# Editing an antibody Fv against Stecheria intestinalis dUTP diphosphatase

The site on Stecheria intestinalis dUTP diphosphatase mixes charged, polar loops with partly hydrophobic strands. A binder must replace the hydrogen bonds these loops make with water while fitting the nonpolar surface beside them. All structures and binding outcomes here are computed predictions, not assay results.

Target sequence: MDGPERFRSHSRRTTRRSLMTKQKGMVNIMKKQNKPACIFKKANRGAKVYLPRRATPESAGYDFFLSRNLTIKAGETATLSTGIIADLAPGYVLMLFPRSSLGIKGLEITNTVGIIDADFKLPIAAFLRNNGNNDIVLKHNDRFMQGIIVPYGIAGNDKPISEKRTGGIGSTGR

Starting Fv: VH: EVKLEESGGGLVQPGGSMKLSCAASGFTFSDYLMDWVRQSPEKGLEWVAEILMKSRRYAIHYAESVKGRFTVSRDDSKSSVYLQMNSLRAEDTGIYYCSGMYLSYWGQGTLVTVSA VL: QVVLTQSPGIMSASPGEKVTITCSASSSVLEVYWFQQKPGTSPKLWIYSTSELASGVPARFRGSGSGTSYSLTISRMEAEDAATYYCQQRSNNSVTFGGGTKLEIK

Predicted structure:
Amino acid sequence: MDGPERFRSHSRRTTRRSLMTKQKGMVNIMKKQNKPACIFKKANRGAKVYLPRRATPESAGYDFFLSRNLTIKAGETATLSTGIIADLAPGYVLMLFPRSSLGIKGLEITNTVGIIDADFKLPIAAFLRNNGNNDIVLKHNDRFMQGIIVPYGIAGNDKPISEKRTGGIGSTGR
Amino acid sequence: EVKLEESGGGLVQPGGSMKLSCAASGFTFSDYLMDWVRQSPEKGLEWVAEILMKSRRYAIHYAESVKGRFTVSRDDSKSSVYLQMNSLRAEDTGIYYCSGMYLSYWGQGTLVTVSA
Amino acid sequence: QVVLTQSPGIMSASPGEKVTITCSASSSVLEVYWFQQKPGTSPKLWIYSTSELASGVPARFRGSGSGTSYSLTISRMEAEDAATYYCQQRSNNSVTFGGGTKLEIK
């Protein structure tokens, strides 16, 4: 009677080691850079605005606080400077979202998700639209937006249109 | 207390050169971009140049009027920013300020006079 | 590049009078800063982020505006408010100032 041969799945082990090597490579790159993925700074030292912060140690989102009182009439838009600069490490993006409590009232970010690139040096702007039926009244220091710091990839056949940023908001085209 | 102090101004002939210095204290200098701004009766306040921090590879931008003639630099270990001005013209005459933290703080200025 | 046009270039106001100084941008900007300058001194940050008063600025000052239209308002003019006021904006690669408004006391 033939006994069953022991089978070893070499392809499974190779795949797991390859994934672990890729993860180690990512960690080593971050350690060699020896700096955080992002540092939040005030645009003006005397500005009466809180730096973005997470609600808990397990939160992914950083709450942004209003830099001034703001009323947005139903159907209207507003642009607000947050007074915050995000000093992002290379390879990281800051993605901006409205808070759900204000989204229920119809408050939106007009570009859906704000994208803050590592070469952006200006105070972060919020582009807000009130799609609700009532005026939205916001106060200085209300939490109105949240941001997530995310590592991102570059396409293998990447060809940037420009070597440097040439202007402000929406300036990379046209 | 934030302090910015410009030096190196004076009288210079057209076509001449001059180097301005600015010493900063009272804030984390390496965290912020620095600006040079000049002022004259004819043009008022006119931005000259900015130099970004190390995290932005010290990127530099110039006003078109000074491009190719002026060079800005910084030394974070000395908390200092510099403006090398070459091929000076009469229209470069003015008070030169250094400024930090997105134009929140200004030095006293140093006078540059370009006159034959 | 963005051109900031201030109006008026020069004005006078009596004590207690409301003063409005305007700043128009040639294209939409995020925000403007306002600077106060008195003769023989450097500019001082007066209003930042369009509407926020810098430290020590009296509550009679107000900044407002959006897009291409901005203003600095003094609710009741006082003698110490006589100065030149400049608006300013920063784009990613350039900074521009308005031509200034010289405010005099009558």

H: and L: mark the binder's heavy and light chains, and unprefixed residues are the target's. Numbering is sequential along each chain. Each mutant is built on and compared with the baseline, the best design so far. The starting Fv has no reliably modelled pose.

## 1. H:Y102F + L:N92D

The mutant bearing H:Y102F + L:N92D is predicted to perform like the baseline, which stays. Removing a hydroxyl from CDR-H3 and adding a negative charge to CDR-L3 leaves the pose unresolved.

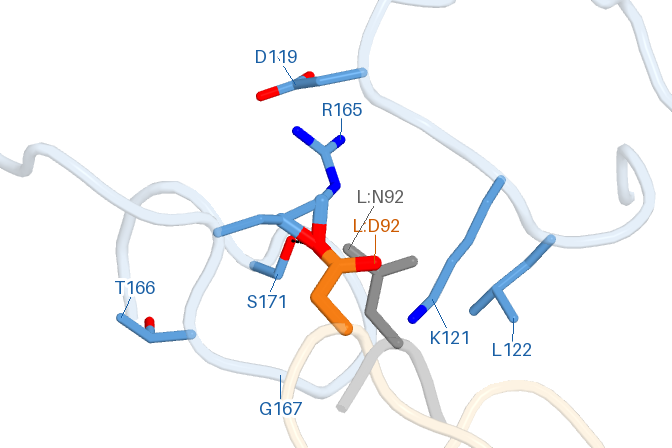
L:N92D near Asp119, Lys121 and Arg165, with the old side chain gray, the new one orange and target residues blue. Only one of the repeated predictions is pictured each time, with dashes for its possible hydrogen bonds; the discussion ignores those that don't recur across predictions.

## 2. H:S55N + H:R56Y

H:S55N + H:R56Y makes the Fv a poorer predicted binder. CDR-H2 gains an amide and trades a cation for an aromatic ring, but without a dependable pose, contacts cannot explain the loss.

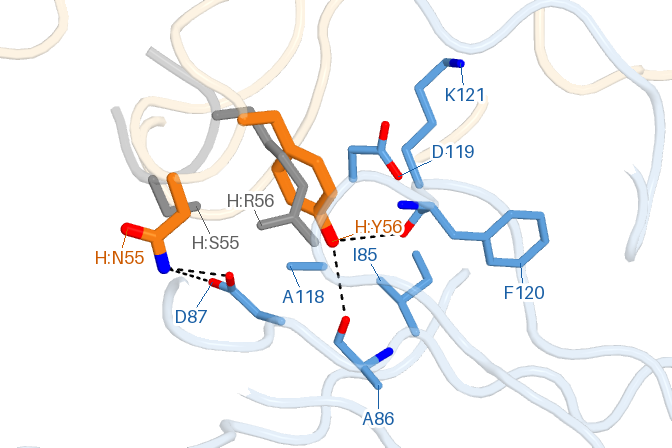
H:S55N + H:R56Y near Asp87, Asp119 and Lys121.

## 3. H:L33F + H:R56D

The computed verdict on H:L33F + H:R56D is detrimental. The edits enlarge a CDR-H1 side chain and reverse a CDR-H2 charge, and the pose remains uncertain. Both mutants lacking H:Arg56 fare worse, suggesting that its charge is useful, although each carries a second edit.

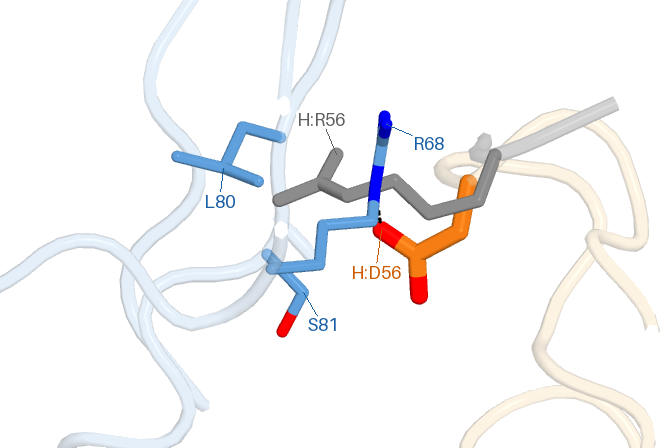
H:R56D near Arg68, Leu80 and Ser81, with the old binder superposed on the new pose.

## 4. H:L52T + H:M101L

Carrying H:L52T + H:M101L, the Fv is impaired in predicted binding. CDR-H2 loses hydrophobic bulk and CDR-H3 gains a branched side chain. Again, no trustworthy pose shows why.

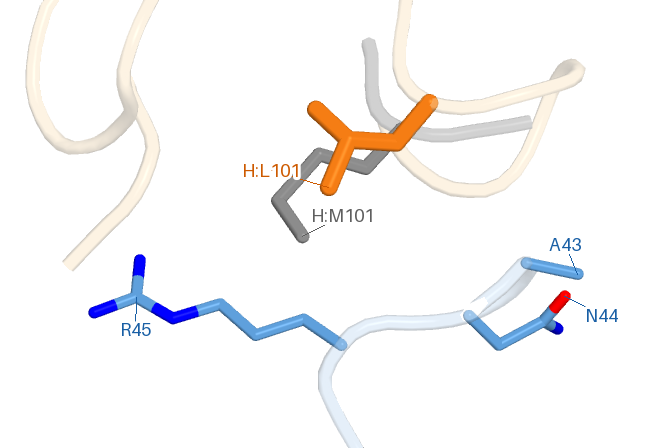
H:M101L near Ala43, Asn44 and Arg45.

## 5. L:Y48M + L:N92Q

L:Y48M + L:N92Q probably leaves the Fv binding more tightly, and this mutant becomes the baseline. A defined pose emerges, with framework residue L:Met48 resting against Asn44 and Ala47. In CDR-L3, L:Gln92 hydrogen-bonds to the Asp119 backbone, bonds to Lys121 through its own backbone, and lies against Lys121, Arg165 and Gly167. Methionine's flexibility and glutamine's extra reach may both help, but their contributions are not separated.

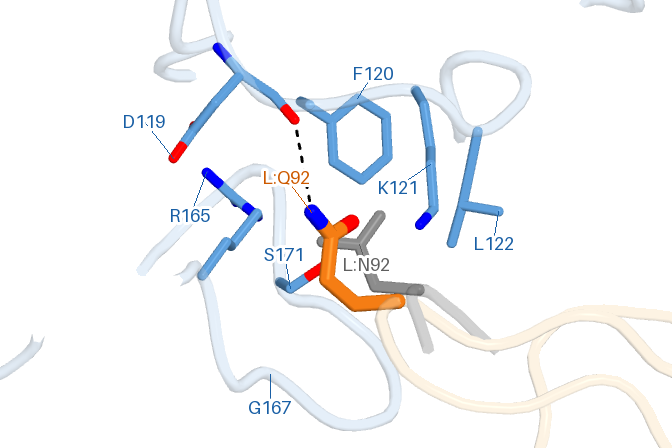
L:N92Q near Asp119, Lys121, Arg165 and Gly167.

## 6. L:E52L

The predicted outcome for L:E52L is a wash, so the baseline stays. In CDR-L2, L:Glu52 touches Ala47 and hydrogen-bonds to the Lys48 backbone, whereas leucine contacts Ser67 instead. The new packing may offset the lost bond.

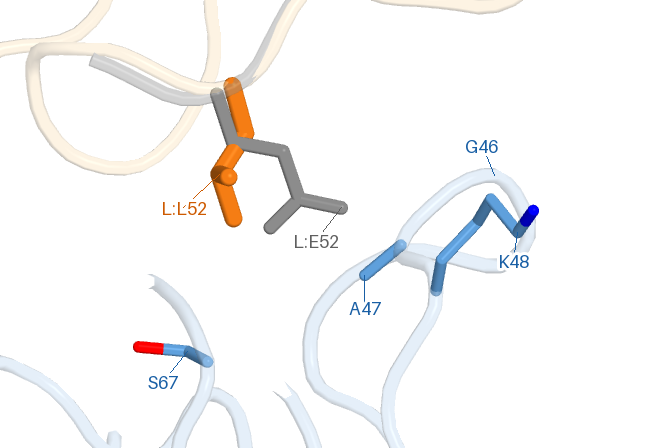
L:E52L near Ala47, Lys48 and Ser67.

## 7. H:L52F + H:Y105S

The mutant bearing H:L52F + H:Y105S falls far below the baseline in predicted binding. H:Leu52 packs against Lys121 and H:Tyr105 against Arg45, but after the edits the pose is no longer reliable. Crowding at the lysine or loss of the CDR-H3 ring could be responsible.

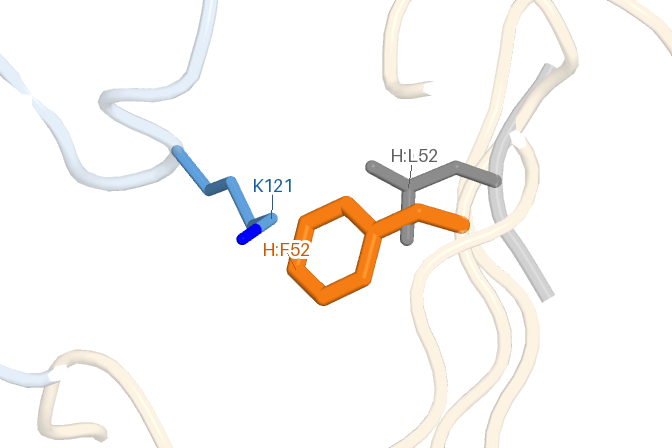
H:L52F near Lys121.

## 8. H:L52I + H:S104F

H:L52I + H:S104F yields a poorer predicted binder, with an uncertain pose. Isoleucine reshapes the contact with Lys121, while phenylalanine cannot make the hydrogen bond from H:Ser104 to Asn44. All three replacements of H:Leu52 accompany losses, though none is tested alone.

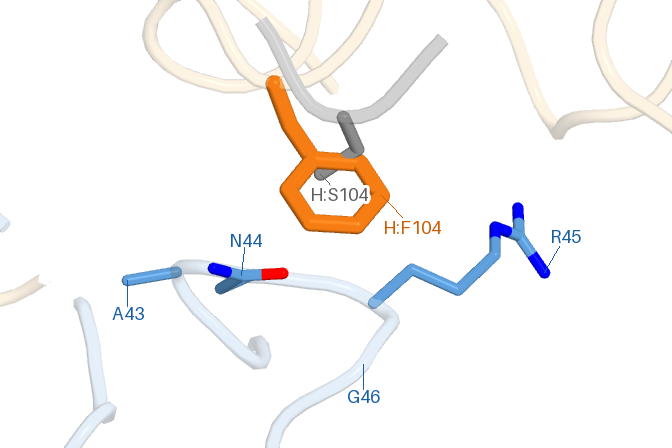
H:S104F near Ala43, Asn44, Arg45 and Gly46.

## 9. L:S28T + L:Q92I

L:S28T + L:Q92I is computed to be detrimental, and the pose becomes doubtful. In CDR-L1, L:Ser28 only grazes Ile169, whereas L:Gln92 is closely engaged. Isoleucine has no amide to offer the Asp119 backbone, making that edit the likelier cause.

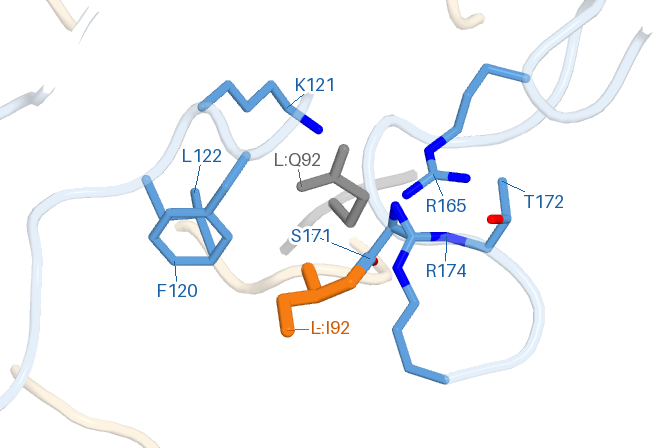
L:Q92I near Phe120, Lys121, Leu122 and Arg165.

## 10. L:L30I

Carrying L:L30I, the Fv is improved in predicted binding and becomes the baseline. Leucine at this CDR-L1 position contacts Ala125 and Ile169; isoleucine keeps both and adds Thr79 and Phe127. The two side chains are isomers, so the gain probably reflects a better shape for this largely nonpolar patch.

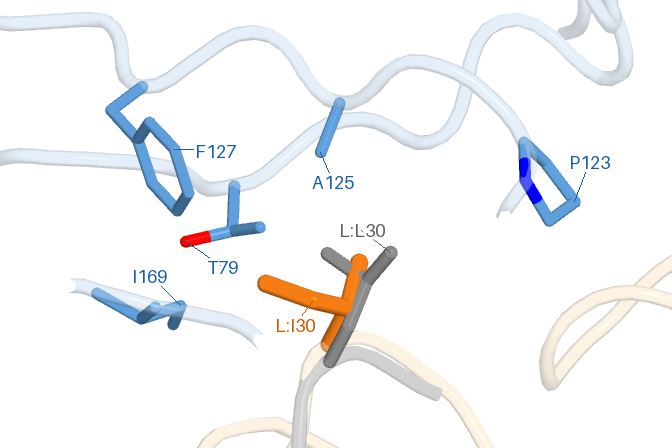
L:L30I near Thr79, Ala125, Phe127 and Ile169.

## 11. H:Y102H + L:Y33A

H:Y102H + L:Y33A is expected to leave the Fv binding far less tightly. In the baseline, H:Tyr102 packs against Ala43 and Ile85 and hydrogen-bonds to the Lys121 backbone, while L:Tyr33 bonds to Asn44. The mutant has no dependable pose. Histidine probably cannot span the same distance, and alanine has no hydroxyl, so either edit could remove an anchor.

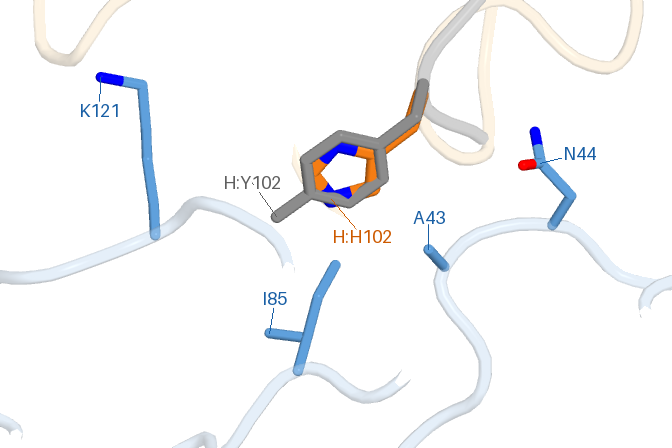
H:Y102H near Ala43, Asn44, Ile85 and Lys121.

## 12. L:I30L + L:Q92N

The predicted outcome for L:I30L + L:Q92N, which restores two starting residues, is a loss. Leucine retains Ala125 and Phe127 but gives up Thr79 and Ile169. Asparagine, one methylene shorter than glutamine, keeps only its backbone bond to Lys121. H:His61 also loses its bond to Lys121, and new contacts from H:Tyr32 to the Lys42 backbone and H:Tyr105 to Arg45 apparently fail to compensate.

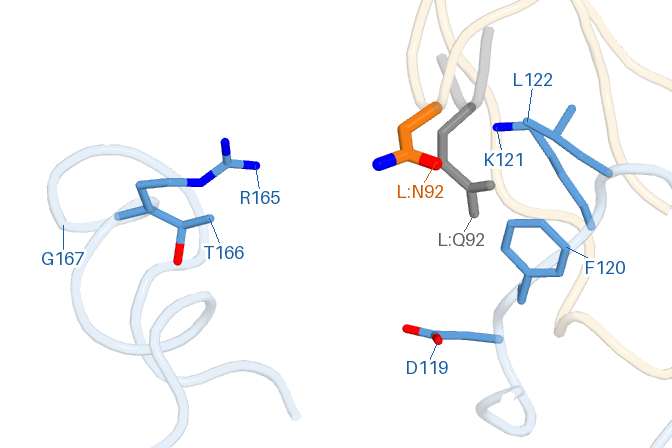
L:Q92N near Asp119, Lys121, Arg165 and Gly167.

## 13. H:F27T + L:S94T

The mutant bearing H:F27T + L:S94T is predicted to outperform the baseline and replaces it. In CDR-H1, H:Phe27 only brushes Arg45; L:Ser94 in CDR-L3 and both new threonines make no persistent target contact. Elsewhere, H:Arg56 gains packing against Lys121, H:Met101 gains packing against Asn44, and the H:Tyr102 backbone bonds to Asn44. The benefit may therefore be indirect, through loop positioning.

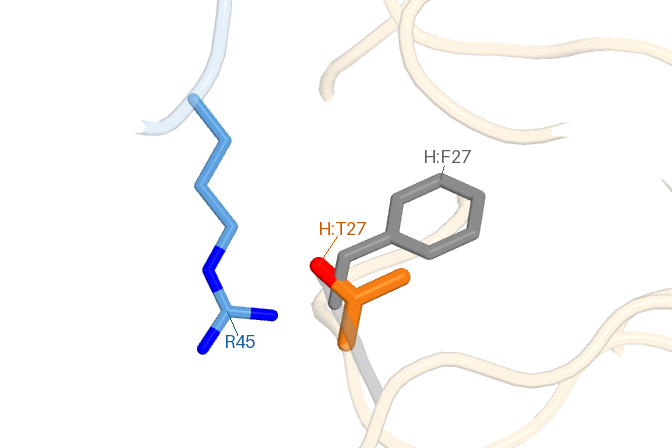
H:F27T near Arg45.

## 14. L:E52D

L:E52D gives an equivalent predicted binder, and the baseline is retained. Aspartate keeps glutamate's packing and backbone hydrogen bond at Lys48 and adds a salt bridge there, but loses Ala47. L:Ile30 also gains Ser81, and the L:Leu53 backbone bonds to Lys48. Since leucine is tolerated too, L:Glu52 appears to contribute little.

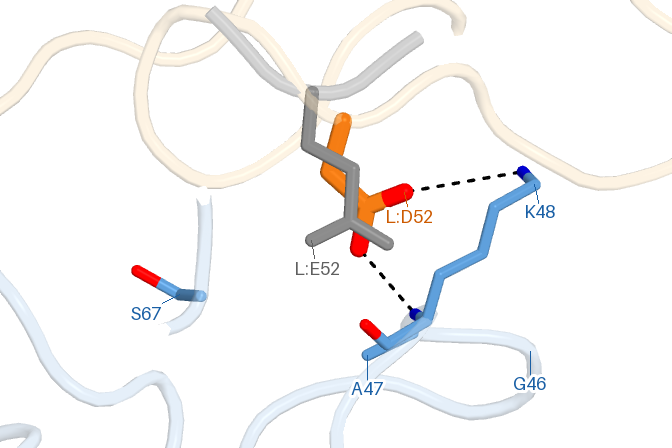
L:E52D near Ala47, Lys48 and Ser67.

## 15. H:M53Y + H:M101G

H:M53Y + H:M101G is computed to be beneficial and is carried forward. In CDR-H2, H:Met53 hardly reaches Lys41, whereas tyrosine packs against Asp87 and hydrogen-bonds to it. H:Gly101 only skims Ala43 and Asn44, giving up methionine's packing along Ala43 to Arg45 and its backbone bond to Asn44. H:Ser55 also releases Asp87, and H:Tyr105 releases Arg45. The new tyrosine contact may outweigh these losses, or glycine may relax CDR-H3; neither edit is isolated.

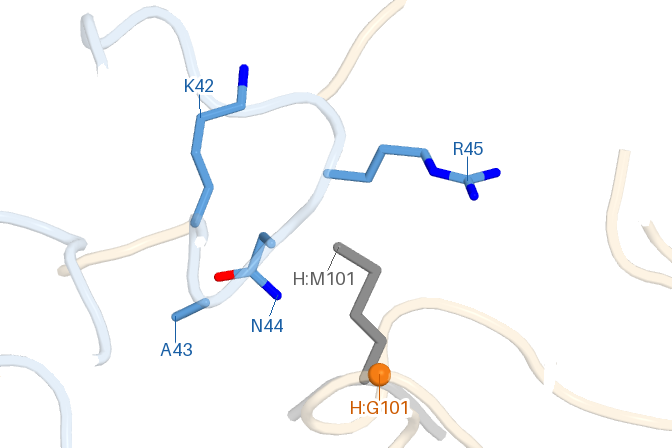
H:M101G near Lys42, Ala43, Asn44 and Arg45.

## The final design and what the site favors

Mutant 15 is the best design, with a confidently modelled interface and far better predicted binding than the start. It carries H:F27T + H:M53Y + H:M101G + L:L30I + L:Y48M + L:N92Q + L:S94T.

Final Fv: VH: EVKLEESGGGLVQPGGSMKLSCAASGTTFSDYLMDWVRQSPEKGLEWVAEILYKSRRYAIHYAESVKGRFTVSRDDSKSSVYLQMNSLRAEDTGIYYCSGGYLSYWGQGTLVTVSA VL: QVVLTQSPGIMSASPGEKVTITCSASSSVIEVYWFQQKPGTSPKLWIMSTSELASGVPARFRGSGSGTSYSLTISRMEAEDAATYYCQQRSQNTVTFGGGTKLEIK

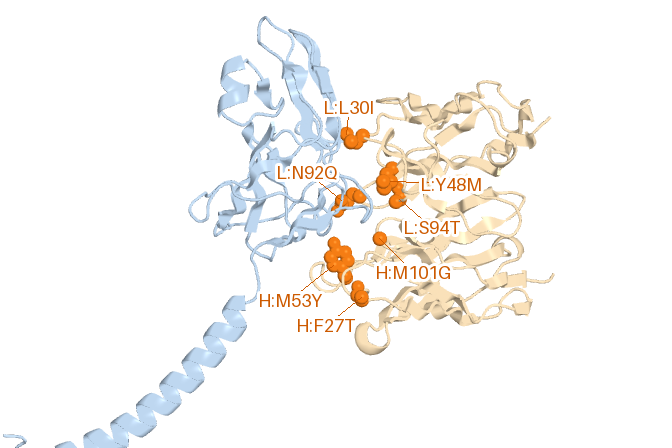
The final complex, with the target pale blue, the binder pale orange and side chains that differ from the start as orange spheres.

The predictions favor surrounding Lys121 with an acid (H:Glu50), aliphatic packing (H:Leu52) and a neutral amide long enough to reach the Asp119 backbone (L:Gln92). Next to these, H:Arg56 forms a salt bridge with Asp87 and bonds to the backbones of Ala86, Ala118 and Phe120, while H:Tyr53 offers Asp87 a hydroxyl.

Asn44 is served by the hydroxyls of H:Ser104 and L:Tyr33 and by packing from L:Met48, with H:Tyr102 bridging this loop to Ile85 and Lys121. H:Thr28 and H:Tyr32 hydrogen-bond to Arg45. The patch around Ala125 and Phe127 prefers isoleucine to leucine at L:30, the only gain traced to a single edit.

On the evidence of paired edits, the predictions disfavor replacing H:Leu52 or H:Arg56, shortening L:Gln92 or making it nonpolar, putting bulk at H:Ser104, and trading the tyrosines at H:102, H:105 and L:33 for smaller residues. Changing L:Glu52, even to add a salt bridge, brings no predicted benefit.